Researcher: The target is a STAS/SEC14 domain-containing protein from Algimonas.

Target sequence: MNDLNTANLTAKFEAPIVWLSVNGPVDREETIQTIEWFETLGESQDSYQLYLEIPKMHFPDLGSVRKTFLSLADIMRGLEACEKCAVVTDSPFLRSTAKIEGTAMPQMEVDSFGIVDLARAEDWLEAA

Starting minibinder: NIEEILEKFLDAFEKELKKVNPKDFSKDDFGALAKLTKDIFKKLEKDFFDELKEELKGFSKENIKFYIEFYLLKAAYFYLAEQKQKQ

Folding the sequences together gives this model.
């Protein structure tokens, strides 16, 4: 599986974990590339675990949020095979929403960890 | 067309957000942001949800609502943060 590298996003698959890092405001073209990357992964993998590193929130304008929202259906389809998602971030917003998401998601376990706790996030993904 | 439905829905959501006084909300008060988001979503749900469900047949009603509400919460967060920086 080839690595994905865009201006604001990197992804690599080291079975069974996808290592996804977001370092800026992801635009629509980067979103499409990421969705296609996950579709290729799903052709060979029945399931995967997701390590999502977003060290801090980026403050895009509402137009940028709008562009990502238009890809919502494709994003939802790309996450169907994901069994566990560890969100690694110091953003209080993302920490709070990951806890809500983890209690409401029917197909995926979600938890969050601070940046200094990344080893715990890796252990949690591997413990199954 | 799912994109067209989502665009109309987000337009309506943004119009509702513009009615909110930014001074009444802190971007760090996630409980208040979640309530605001749910209240606006409930106003718009009946106008849009049947079309959204048709386009997203592979997902449960609860899953569709959760993803939409989560994303709208993100939109509200960034909108209010942006308005406060302008002041």
């Amino acid at each position: 599986m080839n690595d994905l590298n865009t201006a604001n996003l990197t992804a690599k698959f080291e079975a069974p974990i996808v290592w996804l890092s977001v370092n800026g405001p992801v635009d629509r073209e980067e979103t499409i590339q990421t969705i296609e990357w996950f579709e290729t992964l799903g052709e060979s993998q029945d399931s995967y675990q997701l390590y999502l590193e977003i060290p801090k929130m980026h403050f895009p304008d509402l137009g940028s949020v709008r562009k990502t929202f238009l890809s919502l259906a494709d994003i939802m389809r790309g996450l169907e095979a994901c069994e566990k998602c560890a969100v690694v971030t110091d953003s209080p917003f993302l920490r709070s929403t990951a806890k809500i998401e983890g209690t409401a998601m029917p197909q995926m376990e979600v938890d969050s960890f601070g940046i200094v706790d990344l080893a715990r996030a890796e252990d949690w993904l591997e413990a199954a | 067309n799912i994109e067209e439905i989502l665009e109309k829905f987000l337009d309506a959501f943004e119009k509702e957000l513009k009615k909110v006084n930014p001074k009444d909300f802190s971007k760090d008060d996630f409980g208040a942001l979640a309530k605001l988001t749910k209240d606006i979503f409930k106003k718009l749900e009946k106008d849009f949800f049947d079309e959204l469900k048709e386009e997203l047949k592979g997902f449960s009603k609860e899953n569709i609502k959760f993803y939409i509400e989560f994303y709208l919460l993100k939109a509200a967060y960034f909108y209010l943060a942006e308005q406060k920086q302008k002041q």

Modeller: All structures and binding effects here come from computer prediction, not from laboratory measurement.

Researcher: The first round swaps the binder's Phe59 to Tyr. This loop residue packs against the target's Met76, Arg77 and Glu80. Is the variant a better binder than the starting design, our reference?

Modeller: No, it's predicted to be poorer, and it has no reliable docked position. The added hydroxyl may be hard to fit or to hydrogen-bond there. Phe59 stays.

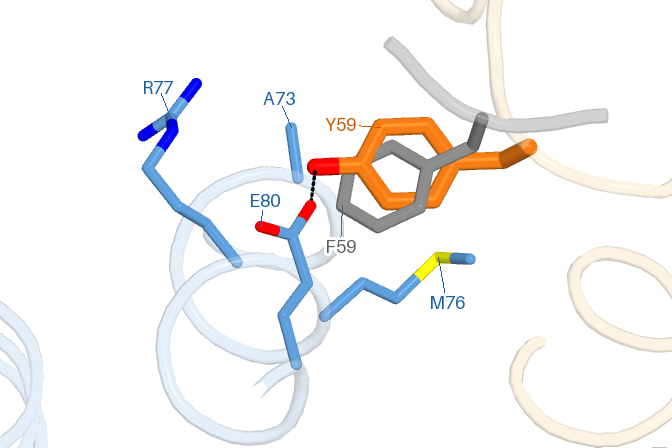
Binder Phe59 to Tyr near target Met76, Arg77 and Glu80, with the old side chain gray, the new one orange and target residues blue. Dashes in these pictures mark polar contacts in a single prediction; the text counts only contacts that most of the models share.

Researcher: Binder Glu14, in helix 1, touches the target's Leu62 and forms a salt bridge with its Arg66. Does Glu14 to Ala affect binding?

Modeller: It doesn't appear to in the prediction. Alanine makes no lasting contact, but binder Glu7 now rests against target Arg66, and other nearby acids may make this bridge dispensable. The reference is unchanged.

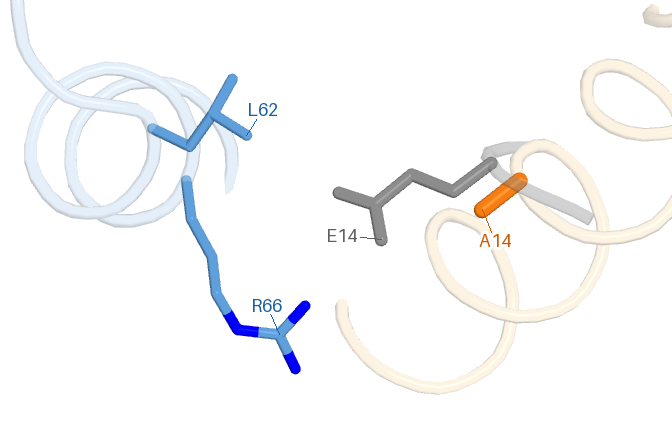
Binder Glu14 to Ala, with target Leu62 and Arg66.

Researcher: Binder Phe9, also in helix 1, lies against target Phe69. Can I order Phe9 to Trp without losing binding?

Modeller: Binding is predicted to hold steady. Tryptophan keeps no consistent hold on the target, and binder Phe66 loses touch with target Ile100. Position 9 seems peripheral, and the swap isn't kept.

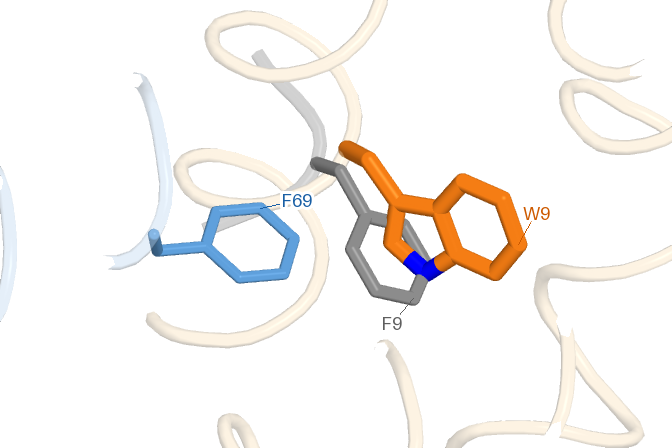
Binder Phe9 to Trp, with target Phe69.

Researcher: In helix 2, binder Phe30 sits on the target's Pro92, Phe93 and Ser96. Does Phe30 to Leu weaken binding?

Modeller: Yes, it's predicted to, and the placement becomes uncertain. Leucine is hydrophobic too, but probably can't replace a flat ring against proline and phenylalanine. Phe30 remains.

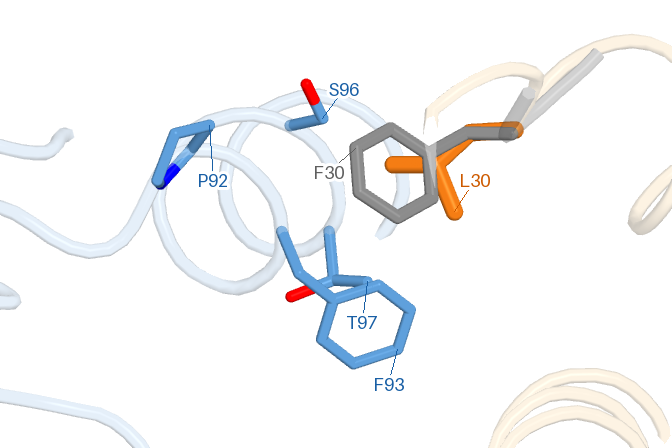
Binder Phe30 to Leu, with target Pro92, Phe93 and Ser96.

Researcher: Binder Tyr71, in helix 3, contacts target Thr68 and Phe69. Does Tyr71 to Gly gain or lose affinity?

Modeller: It gains predicted affinity and becomes the reference. Glycine only grazes target Phe69, while binder Ile68 reaches target Leu72 and binder Phe9 leaves target Phe69. Glycine usually destabilizes helices, so the likely benefit is that removing a bulky ring lets the surfaces settle together.

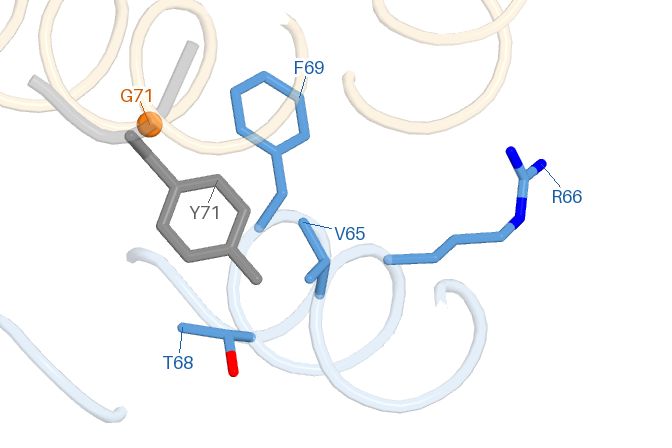
Binder Tyr71 to Gly, with target Thr68 and Phe69.

Researcher: Its neighbour, binder Leu72, also rests on target Phe69. Is the Leu72 to Tyr version better than the reference?

Modeller: No, it's predicted to be far poorer, with no dependable binding arrangement. A longer, rigid ring with a polar tip probably overcrowds this spot. We keep Leu72.

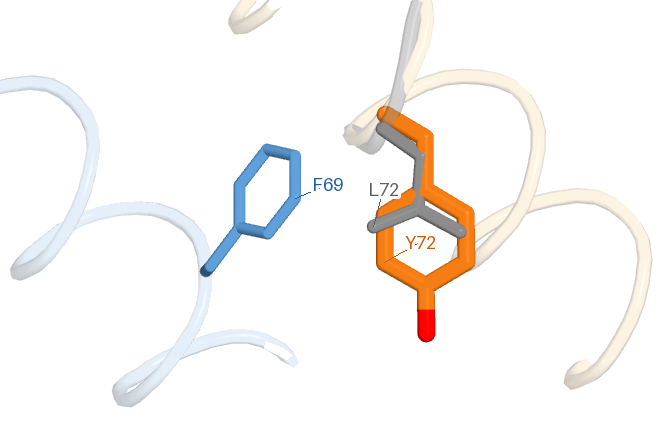
Binder Leu72 to Tyr, with target Phe69.

Researcher: Binder Leu10, in helix 1, packs against target Arg66 and Phe69. Does Leu10 to Ser affect binding?

Modeller: It seems to: predicted binding weakens sharply, and the complex is no longer well defined. Small, polar serine presumably leaves a gap where leucine covered the ring and the arginine's hydrocarbon stem. Leu10 stays.

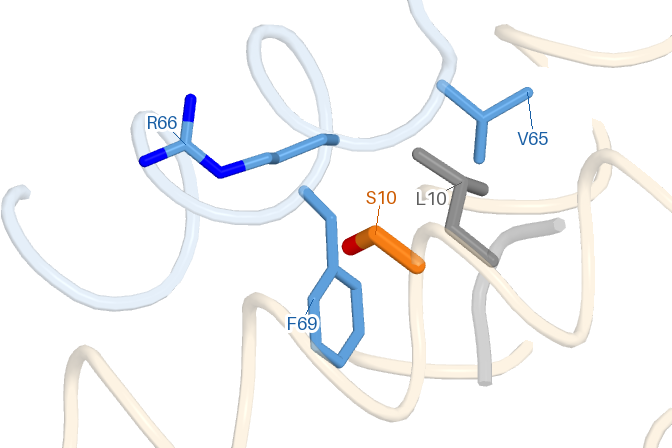
Binder Leu10 to Ser, with target Arg66 and Phe69.

Researcher: Binder Asn63, early in helix 3, only brushes target Gln107. Can I safely order Asn63 to Gly?

Modeller: No, predicted binding drops steeply, and no convincing pose emerges. So faint a contact doesn't explain that, though glycine might loosen the helix. Asn63 is retained.

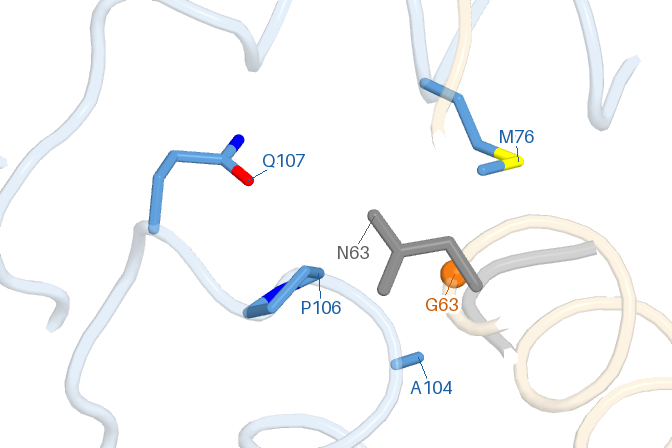
Binder Asn63 to Gly, with target Pro106 and Gln107.

Researcher: In the reference, binder Glu3 in helix 1 lies near a like charge, target Asp74. Does Glu3 to Gln weaken binding?

Modeller: Yes, in the prediction it does. Glutamine just skims target Leu70. Removing a repulsion ought to help, so these contacts don't account for the loss; perhaps the acid also attracts the target's Lys67. Glu3 stays.

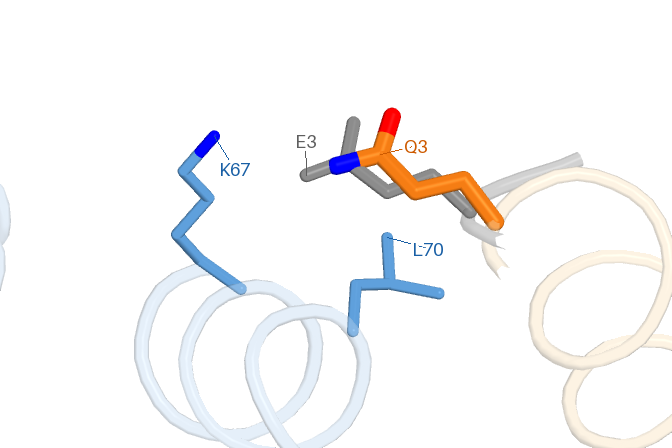
Binder Glu3 to Gln, with target Lys67 and Leu70.

Researcher: Binder Phe70, in helix 3, leans on target Thr97 and Glu101. Does Phe70 to Tyr gain or lose affinity?

Modeller: Neither; computed affinity is about the same. Tyrosine keeps the contact with target Thr97 but not Glu101. This fairly polar patch seems to tolerate a hydroxyl without rewarding it, and the reference stands.

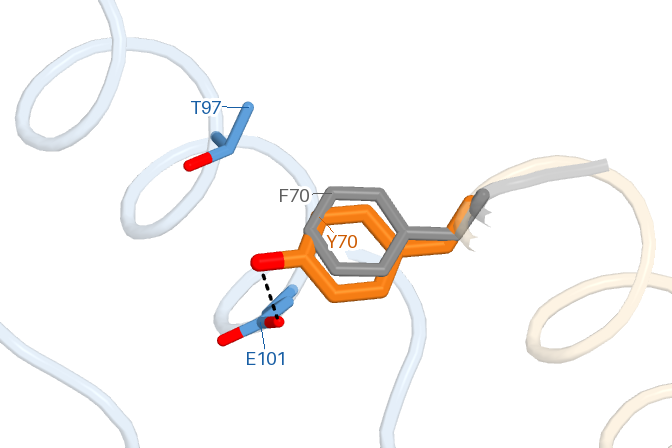
Binder Phe70 to Tyr, with target Thr97 and Glu101.

Researcher: Late in helix 3, binder Glu82 touches target Leu62. Is Glu82 to Val a better binder?

Modeller: No, the two are predicted to be on par. Valine finds no stable contact, while binder Phe30 shifts from target Pro92 toward Thr97 and Ile100. Position 82 probably contributes little here, and we keep glutamate.

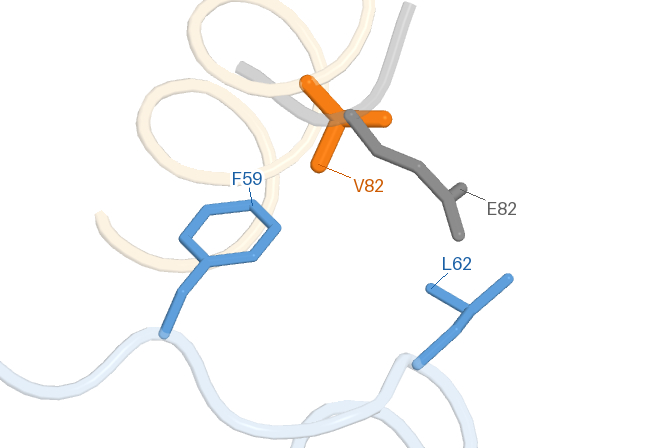
Binder Glu82 to Val, with target Phe59 and Leu62.

Researcher: Binder Ile68, in helix 3, packs against target Phe69 and Leu72. Does Ile68 to Val affect binding?

Modeller: It seems to: modelled binding improves, making this the reference. Valine touches the same residues, so the contacts give no clear reason. Losing a methyl group may ease a tight fit.

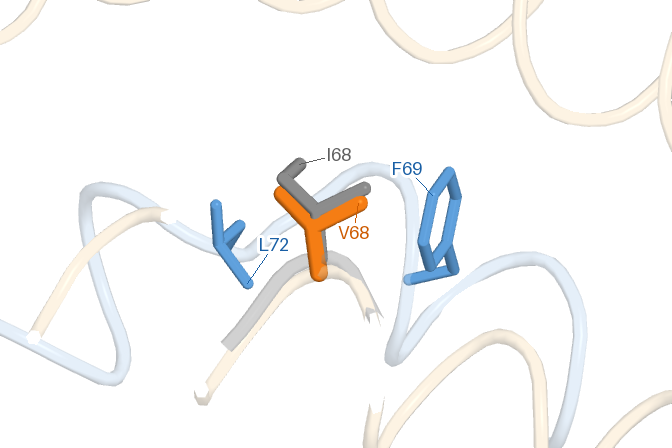
Binder Ile68 to Val, with target Phe69 and Leu72.

Researcher: Binder Leu56, in a loop, rests on target Ala73. Can I order Leu56 to Lys without losing binding?

Modeller: No, binding is expected to fall a long way, and the binder has no trustworthy position. Lysine likely brings a charge into a nonpolar contact, and leucine may also support the binder's fold. Leu56 stays.

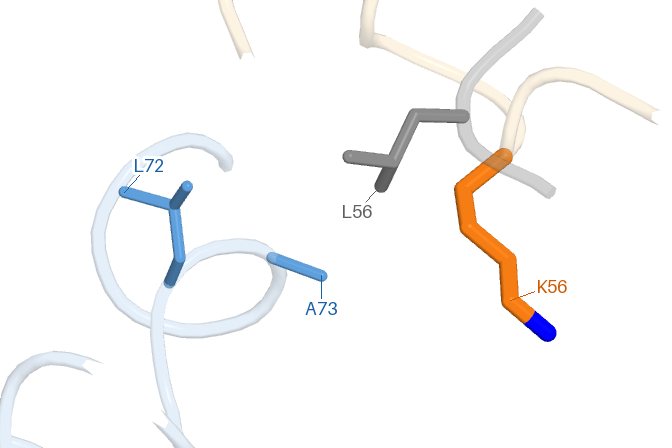
Binder Leu56 to Lys, with target Leu72 and Ala73.

Researcher: This round pairs Phe70 to Glu with Leu73 to Tyr in the binder's helix 3. Phe70 contacts target Thr97 and Glu101, while Leu73 scarcely reaches Thr97. Does the pair weaken binding?

Modeller: No, it strengthens predicted binding, and both swaps enter the reference. Binder Tyr73 packs against target Phe93 and Ile100 and hydrogen-bonds to Ser96. Binder Glu70 touches target Glu101 despite their like charges. Elsewhere, binder Glu3 forms a salt bridge with target Lys67, and binder Asn63 meets target Pro106. The tyrosine's contacts look favorable, but neither swap appears alone, so neither can take the credit.

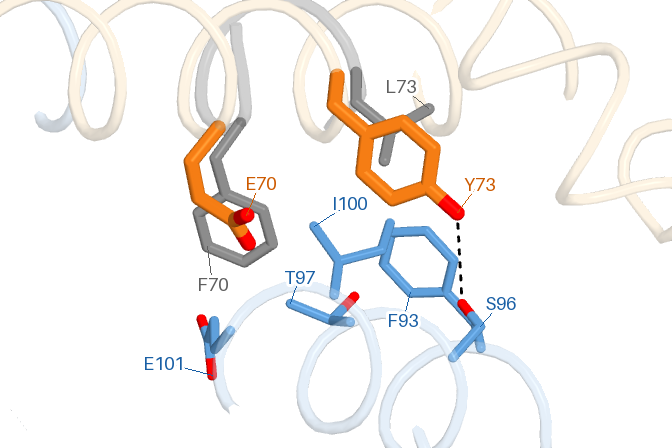
Binder Phe70 to Glu and Leu73 to Tyr, with target Phe93, Ser96, Thr97, Ile100 and Glu101.

Researcher: Binder Asp11, in helix 1, forms a salt bridge with target Arg66. Does Asp11 to Ala gain or lose affinity?

Modeller: It loses a great deal of predicted affinity, and the docking becomes unreliable. Binder Glu14 was dispensable in an earlier reference, so Asp11 may be the arginine's more important partner. It stays.

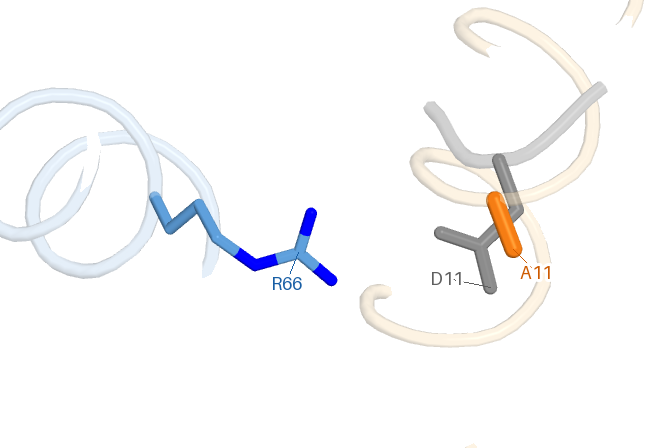
Binder Asp11 to Ala, with target Arg66.

Researcher: Binder Phe59 still lies against target Met76, Arg77 and Glu80. Is Phe59 to Tyr better than the present reference?

Modeller: No, it's predicted to be far poorer, again without a credible pose. The same direction in two backgrounds suggests that this site disfavors the hydroxyl. We keep Phe59.

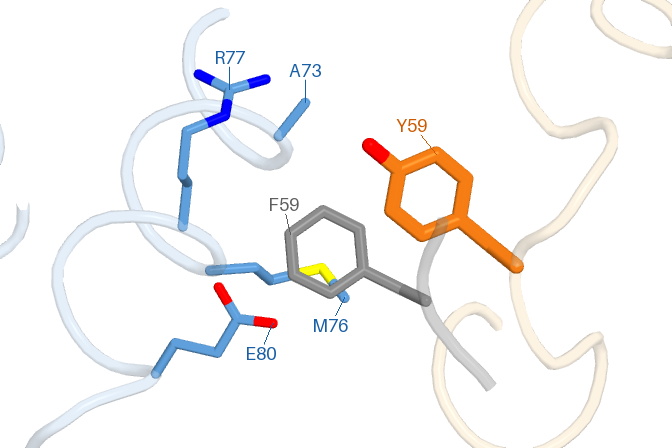
Binder Phe59 to Tyr, with target Met76, Arg77 and Glu80.

Researcher: Binder Tyr67, in helix 3, nestles among the target's Leu72, Met76, Leu79 and Met105 and hydrogen-bonds to its Gln107. Does Tyr67 to Gln affect binding?

Modeller: It seems to: computed binding weakens greatly, leaving the pose in doubt. Glutamine can form hydrogen bonds, but probably can't fill this hydrophobic pocket as the ring does. Tyr67 remains.

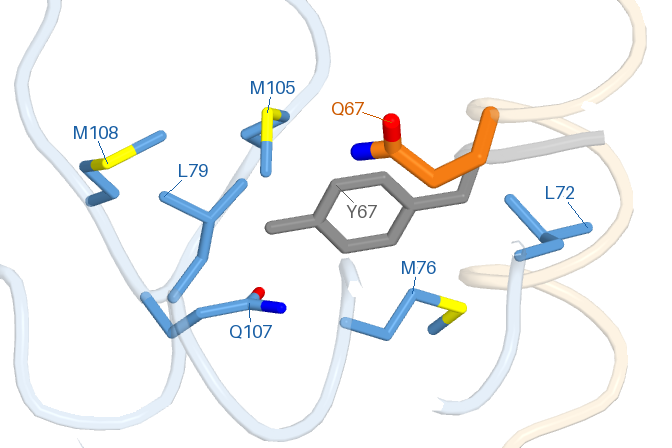
Binder Tyr67 to Gln, with target Leu72, Met76, Leu79, Met105 and Gln107.

Researcher: Binder Phe30 still covers target Pro92, Phe93 and Ser96. Can I order Phe30 to Tyr without losing binding?

Modeller: No, a large drop is predicted, with no settled placement. Since leucine also lost ground, the site seems to want a ring without a polar tip. Phe30 stays.

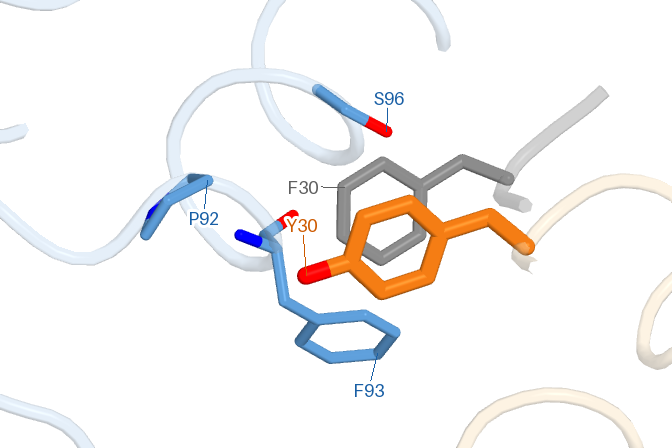
Binder Phe30 to Tyr, with target Pro92, Phe93 and Ser96.

Researcher: Binder Ala75, in helix 3, makes only slight contact with target Val65. Does Ala75 to Phe weaken binding?

Modeller: No, it's predicted to strengthen it, and it joins the reference. The ring packs against target Val65, probably filling space that alanine left open. Binder Tyr79 now reaches target Leu62, binder Glu82 meets target Phe59, and binder Tyr77 moves from that Phe59 to target Met57.

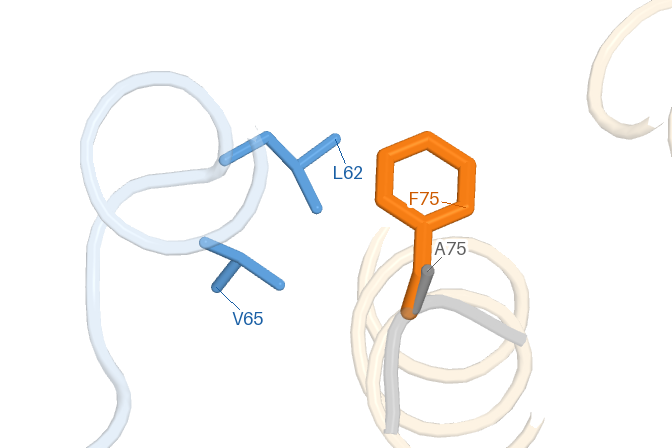
Binder Ala75 to Phe, with target Leu62 and Val65.

Researcher: Which design is best overall?

Modeller: The one carrying Ile68 to Val, Phe70 to Glu, Tyr71 to Gly, Leu73 to Tyr and Ala75 to Phe, all in helix 3. It is predicted to bind far better than the start, with a confidently modelled interface.

Final sequence: NIEEILEKFLDAFEKELKKVNPKDFSKDDFGALAKLTKDIFKKLEKDFFDELKEELKGFSKENIKFYVEEGLYKFAYFYLAEQKQKQ

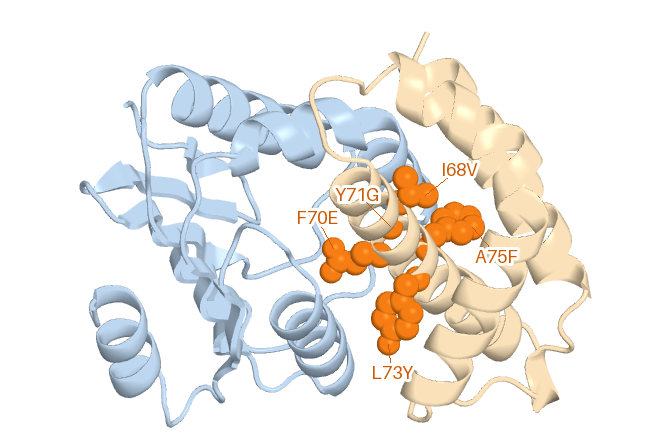
The final complex, with the target pale blue, the binder pale orange and side chains that differ from the start as orange spheres.

Researcher: What does this target want from a binder?

Modeller: The predictions favor a mostly hydrophobic face with closely matched side chains. Around the target's Phe69, they favor binder Leu10, Leu72 and Val68, with glycine over tyrosine at 71. Binder Tyr67 suits the pocket by target Met76 and Met105, and Leu56 suits target Ala73. Phenylalanine is favored at binder position 30 against target Pro92 and Phe93, at 59 against target Met76 and Arg77, and at 75 against target Val65. Binder Phe66 and Phe78 also pack broadly, though no swap tests them.

Among polar residues, the predictions favor keeping binder Asp11 opposite target Arg66, along with binder Glu3 and Asn63. Binder Glu70 and Tyr73 are supported only as a pair. Binder positions 9, 14 and 82 tolerate the swaps tried without predicted gain.

The predictions argue against tyrosine at binder positions 30, 59 and 72, leucine at 30, glycine at 63, polar or charged replacements at 10, 56 and 67, and removing the acid at 3 or 11.